Substitutions in a minibinder against a putative gamma-glutamylcyclotransferase

Target, a putative gamma-glutamylcyclotransferase from Acetobacteraceae (possibly one domain of it): MLLFLYGTLLDPRVLVRQSGEPALPRRLRPARLPGYARVALRGTPYPTLVARPGTVTEGALLRAGSAAYARLAAYEGADYRLVPVRVQTGRGPMRARAWMAPRWRTG

Starting binder, 64 residues: MKLSEEQREEAEEDYAEDARDIRAMTPEEKRRELASFGEEERREFLEVYRRLFGPEAAEALAAL

The site combined an arginine-rich stretch of the target (R27, R29, R63, R91, R95 and R97) with a less polar patch around M1, Y69, A70 and A74, and the short segment from A64 to A67. The binder met the patch with its N-terminal loop and early helix 1, the arginines mainly with helices 1 and 2, and the short segment with helix 3. All structures and binding effects were computed, not measured, and may be mistaken. Each design was made from the template, meaning the best design up to that point, and compared with it.

Design 1. Changing E to V at position 10, E to W at position 41 and E to S at position 44 reduced predicted binding. Binder E10 had formed a salt bridge with target R97, E41 had engaged target R27 and the G65 backbone, and E44 had hydrogen-bonded to target S66. The variant had no reliable placement, and the effects of the substitutions could not be separated.

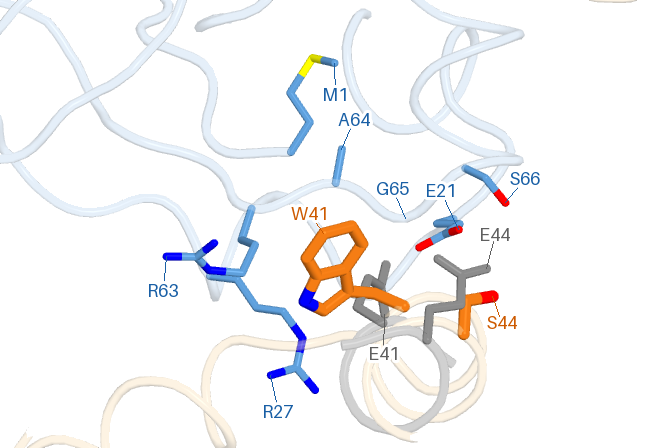
E to W at position 41 and E to S at position 44 near target R27, G65 and S66, with old side chains gray, new ones orange and target residues blue. Here and below, any dashes link polar atoms that lie close in one sampled model; the text goes by what most predictions agree on, which may be fewer bonds.

Design 2. With Q to S at position 7, F to W at position 37 and E to S at position 44, the binder was predicted to bind more weakly. The original residues had met target Y69, R63 and S66, respectively. No dependable complex emerged to show which change mattered.

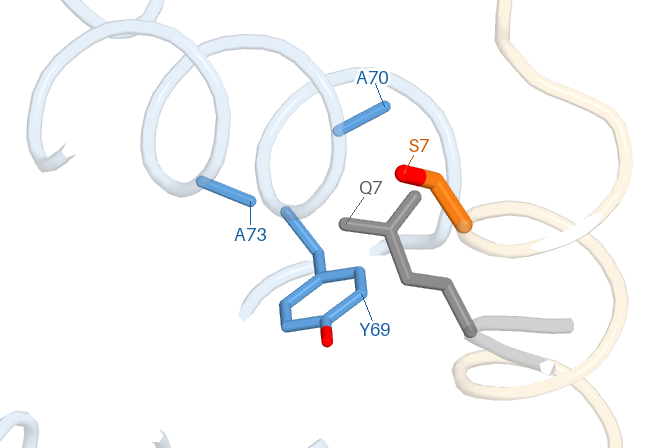
Q to S at position 7, with target Y69, A70 and A73.

Design 3. R to E at position 32 improved predicted binding. In helix 2, binder R32 had lain against target R91, putting two positive charges together, whereas E32 formed a salt bridge with it. Turning repulsion into attraction probably explained the gain. This design became the template.

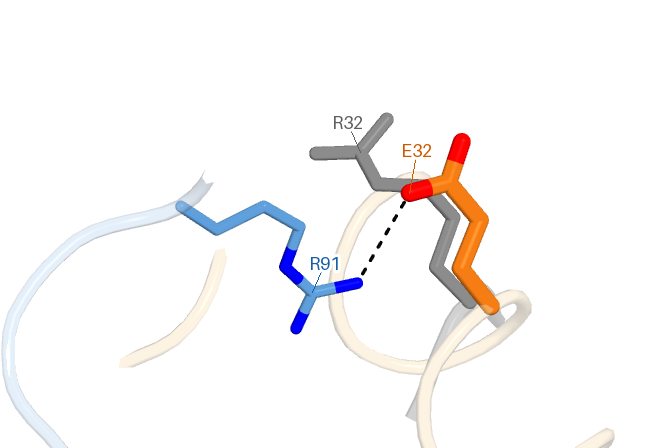
R to E at position 32, with target R91.

Design 4. E to Q at position 33 left predicted binding essentially unchanged. Binder E33, in helix 2, had formed salt bridges with target R29, R63 and R91, while the neutral Q33 made only a hydrogen bond to R63. The charge seemed dispensable, perhaps because other acidic residues faced this region. The template kept E33.

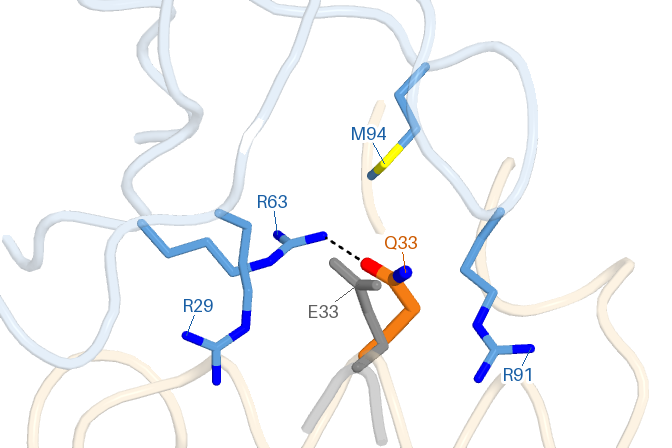
E to Q at position 33, among target R29, R63, R91 and M94.

Design 5. E to S at position 44 was expected to hurt binding badly. From helix 3, binder E44 had hydrogen-bonded to both the backbone and the side chain of target S66. The variant could not be placed with confidence. Serine can also form hydrogen bonds, but it was probably too short to reach these partners.

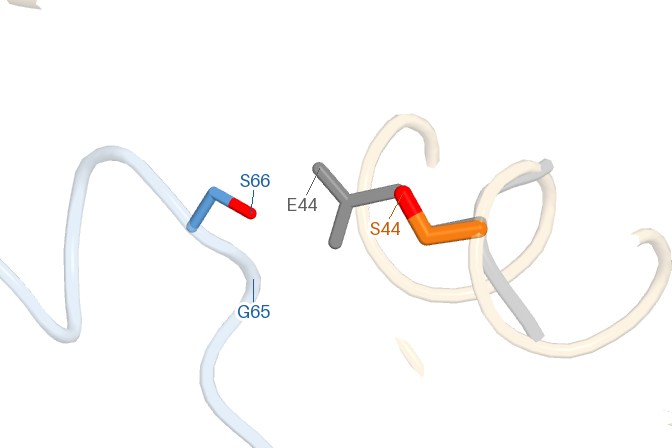
E to S at position 44 near target G65 and S66, with the variant laid onto the earlier design's pose.

Design 6. The combination of F to Y at position 37, E to H at position 40 and E to I at position 41 was expected to give a weaker binder. It removed the like-charge pairing of binder E40 and E41 with target E21, but also the carboxylate through which E41 bonded to the target G65 backbone. Binder F37 had rested on target R63. The new arrangement was uncertain, and no single substitution could be blamed.

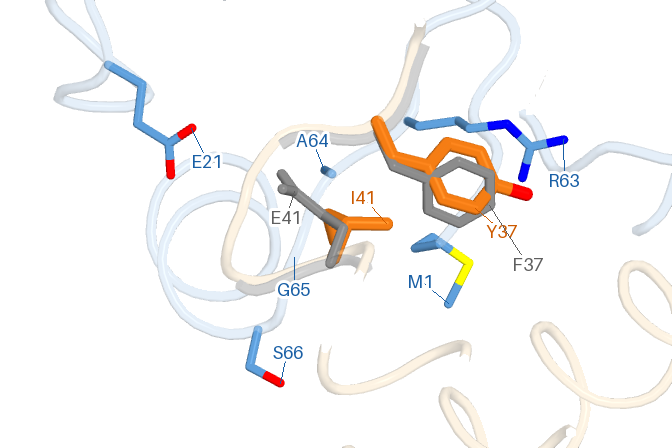
E to I at position 41 and F to Y at position 37 near target R63, A64 and G65, with the variant laid onto the earlier design's pose.

Design 7. Y to F at position 15 made the design much less likely to bind, by the model. Binder Y15, in helix 1, had only grazed target M1, A64 and G65, and the variant gave no trustworthy complex. Such light contacts did not explain so large a drop.

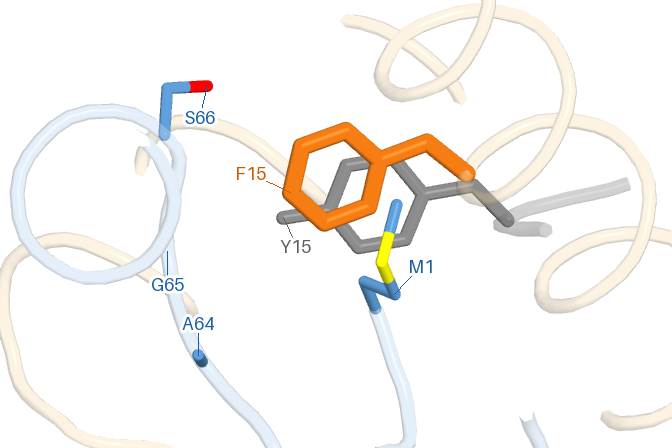
Y to F at position 15, with target M1, A64, G65 and S66.

Design 8. Substituting F to W at position 37, G to Y at position 38 and E to Q at position 40 sharply reduced predicted binding. In the loop before helix 3, binder F37 had leaned on target R63 and G38 had brushed target R27, while E40 had sat near target E21. Larger rings may have crowded the loop, or it may have needed glycine's flexibility, but there was no reliable structure to support either idea.

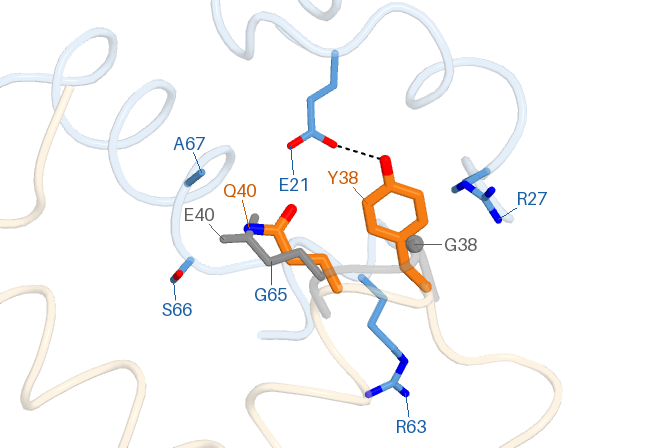
G to Y at position 38 and E to Q at position 40, near target E21, R27 and R63.

Design 9. With I to V at position 22, the design was predicted to bind more weakly. Binder I22, in helix 1, had no consistent contact with the target, and the variant's placement was uncertain. The contacts offered no explanation, though the smaller side chain might have loosened the binder's own packing.

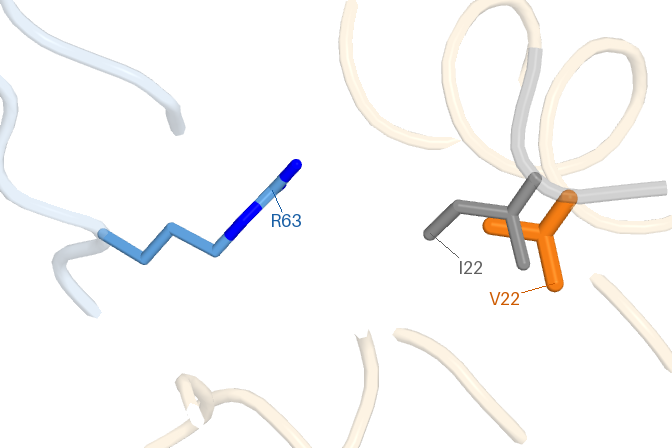
I to V at position 22, with target R63.

Design 10. With S to T at position 36, the design was predicted to bind more tightly. In helix 2, binder T36 kept the serine's hydrogen bond to target R63, settled against target R29 and bonded through its own backbone to target R27. The extra methyl group plausibly added packing without sacrificing the hydroxyl. T36 was carried forward.

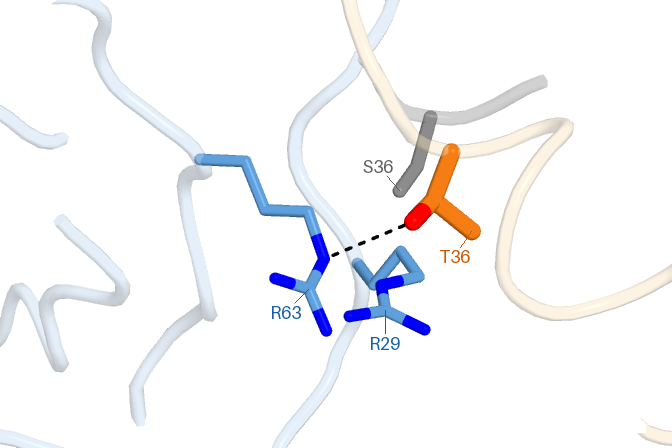
S to T at position 36, with target R29 and R63.

Design 11. Together, K to R at position 2, E to L at position 32 and E to K at position 40 were expected to make a much weaker binder. Binder K2 had only skimmed target A70, E32 had paired with target R91, and E40 had lain against target G65, close to E21. No convincing complex was found. Losing acids and adding a lysine opposite a basic surface may have contributed, but the substitutions were not isolated.

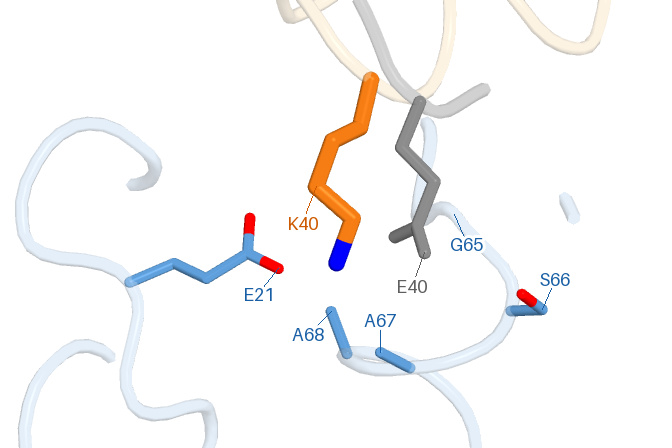
E to K at position 40, near target E21, G65, S66 and A67.

Design 12. A to L at position 11 greatly improved predicted binding. In helix 1, binder A11 had touched only target Y69, whereas L11 reached target M1, S66 and Y69. Elsewhere, binder E10 gained contact with target M1, and E40 gained hydrogen bonds to the target backbone at S66 and A67. The larger nonpolar side chain probably filled space that alanine had left open. This design became the template.

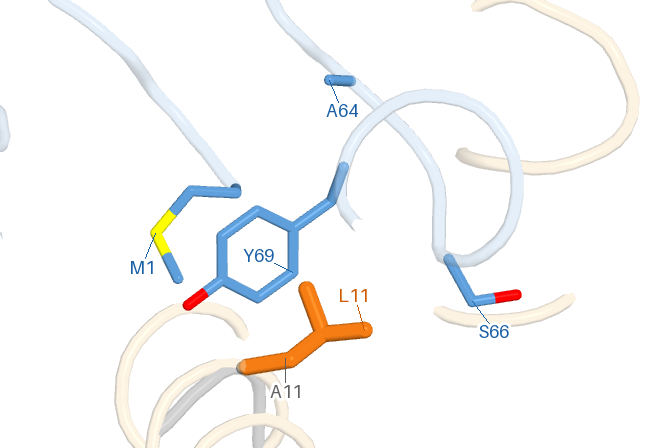
A to L at position 11, with target M1, A64, S66 and Y69.

Design 13. Changing E to V at position 10, A to K at position 24 and F to M at position 37 was expected to help binding. Binder E10 had contacted target M1 and L82 and hydrogen-bonded to Y69, while V10 made only glancing contacts. Position 24 had no steady partner before or after, and M37 lay against target R63 as F37 had. Binder E13 gained a salt bridge with target R97, D14 a bond to the target M1 backbone, and E29 contact with target R91. Binder E41 lost its salt bridge with target R27 and its bond to the G65 backbone. No substitution could be credited alone, and all three entered the template.

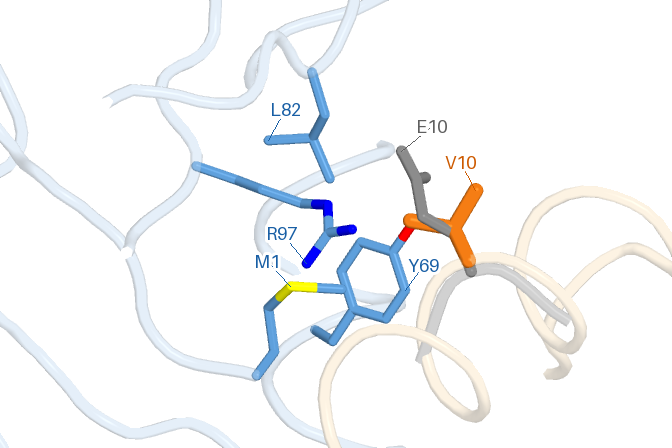
E to V at position 10, with target M1, Y69, L82 and R97.

Design 14. Predicted binding was about the same after D to S at position 14. Binder D14, in helix 1, had bonded to the backbone of target M1 and L2 and formed a salt bridge with R97. S14 still touched target M1 and hydrogen-bonded to R97, while binder E29 and E33 added contacts with target R91 and R63, respectively. These may have offset the losses. The template retained D14.

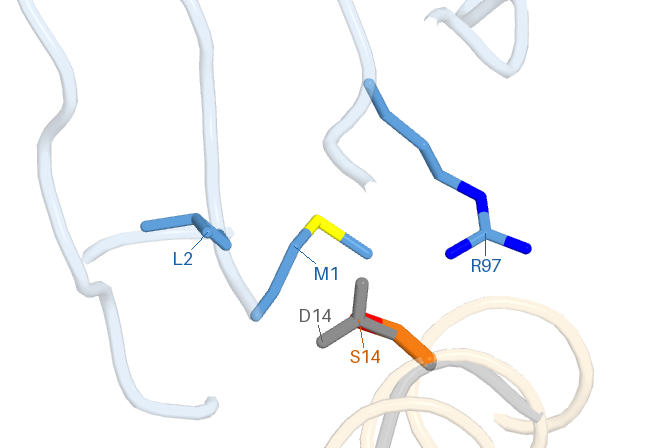
D to S at position 14, with target M1, L2 and R97.

Design 15. L to S at position 3 made binding less likely, by the model. In the N-terminal loop, binder L3 had nestled against target S66, Y69 and A70. S3 made no lasting contact, and the binder's M1 also lost its contact with target A70. A small polar side chain apparently could not hold the loop on this largely nonpolar patch.

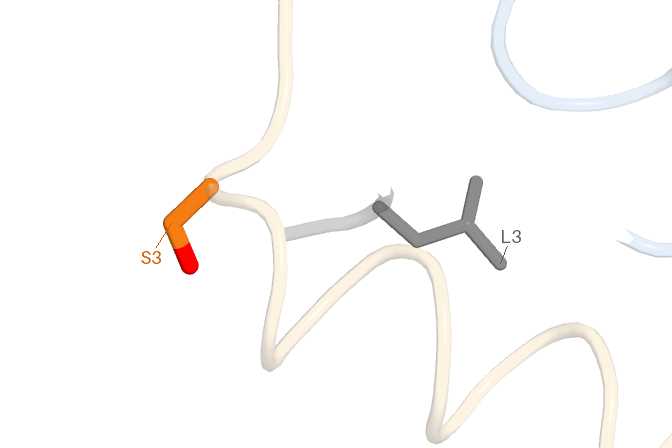
L to S at position 3, with the old binder laid onto the new pose and no target residue near enough to draw.

Design 16. With Q to F at position 7, E to Q at position 17 and T to E at position 36, the design was predicted to bind far more weakly. Binder Q7 had rested on target Y69, E17 had paired with target R97, and T36 had engaged target R29 and R63. The variant could not be positioned reliably, so the loss could not be traced to any one substitution.

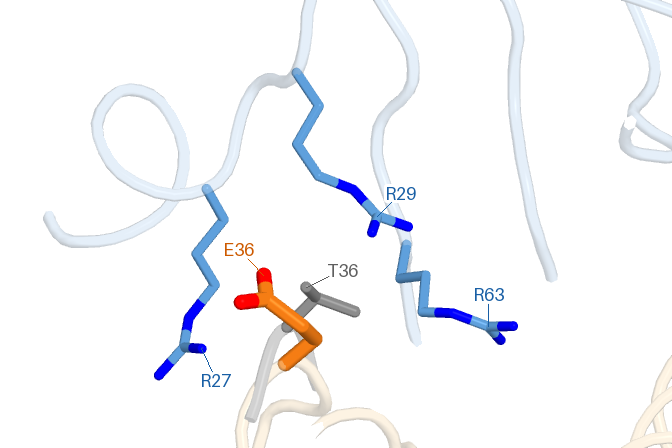
T to E at position 36, with target R27, R29 and R63.

Design 17. Y to H at position 15 reduced predicted binding. Binder Y15 had lightly touched target M1, A64, G65 and S66, while H15 grazed only M1. Binder L3 lost contact with target S66 and E29 its packing against target R91, although E41 regained its bond to the target G65 backbone. The cost may have come indirectly, through these shifts.

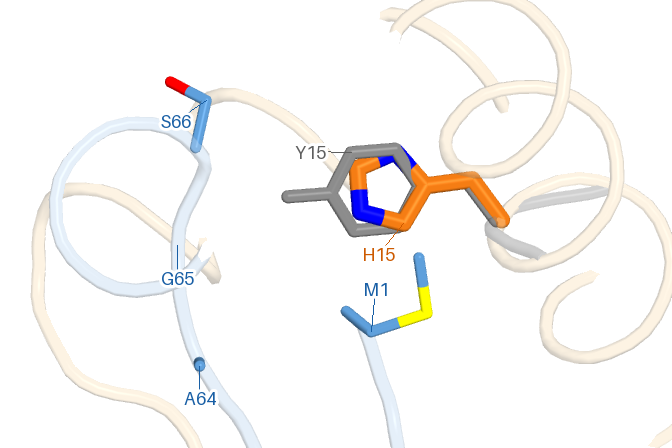
Y to H at position 15, with target M1, A64, G65 and S66.

Design 18. E to I at position 41 was expected to give a much weaker binder. In helix 3, binder I41 still lay against target R63, A64 and G65, but could not make the glutamate's hydrogen bonds to the backbone of target M1 and A64. Binder E13, D14 and E29 also lost interactions with target R97, L2 and R91, respectively, and new salt bridges from binder E17 and D18 to target R95 did not compensate. Since local packing survived, the carboxylate was probably what mattered.

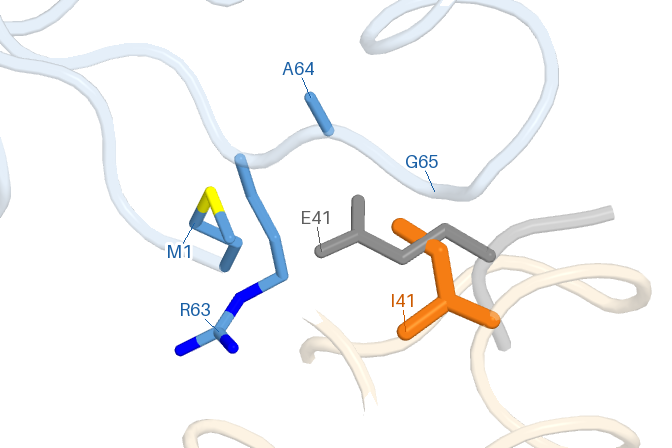
E to I at position 41, with target M1, R63, A64 and G65.

Design 19. Y to L at position 15 made little difference to predicted binding. Binder L15 only brushed target M1. Binder D14 and E41 lost their bonds to that residue's backbone and E41 left target R63, while binder E33 and E40 gained packing against target R63 and G65, respectively. Position 15 thus seemed to require neither a hydroxyl nor a ring, and the phenylalanine result remained unexplained. The template kept Y15.

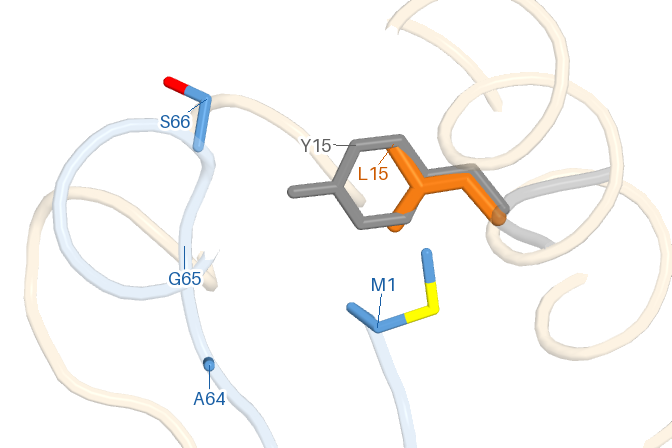
Y to L at position 15, with target M1, A64, G65 and S66.

The best design overall was design 13, which was predicted to bind far more tightly than the start and had a confidently modelled interface. It carried E to V at position 10, A to L at position 11, A to K at position 24, R to E at position 32, S to T at position 36 and F to M at position 37.

Final sequence: MKLSEEQREVLEEDYAEDARDIRKMTPEEKREELATMGEEERREFLEVYRRLFGPEAAEALAAL

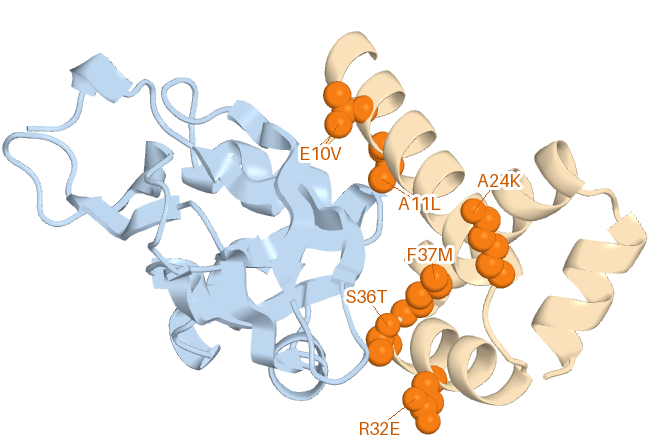
The whole final complex, with the target pale blue, the binder pale orange and the side chains that differ from the start as orange spheres.

The predictions favored a binder that covered the patch around target Y69 with sizeable nonpolar side chains, with leucine preferred to serine at position 3 and to alanine at position 11. They also favored glutamates at binder positions 41 and 44, long enough to hydrogen-bond to the target backbone at M1, A64 and S66. Threonine suited binder position 36, offering a hydroxyl to target R63 and packing against target R29.

Opposite the target's arginines, the favored surface was acidic. The clearest case was binder E32 facing target R91, and E13, D14, E17, D18, D21, E29 and E33 also formed salt bridges, although positions 14 and 33 each tolerated a neutral polar residue. The predictions argued against a positive charge facing target R91, a short side chain at binder position 3 or 44, and a purely nonpolar one at 41. They also advised caution where contact was slight or absent, since phenylalanine or histidine at binder position 15 and valine at 22 all reduced predicted binding.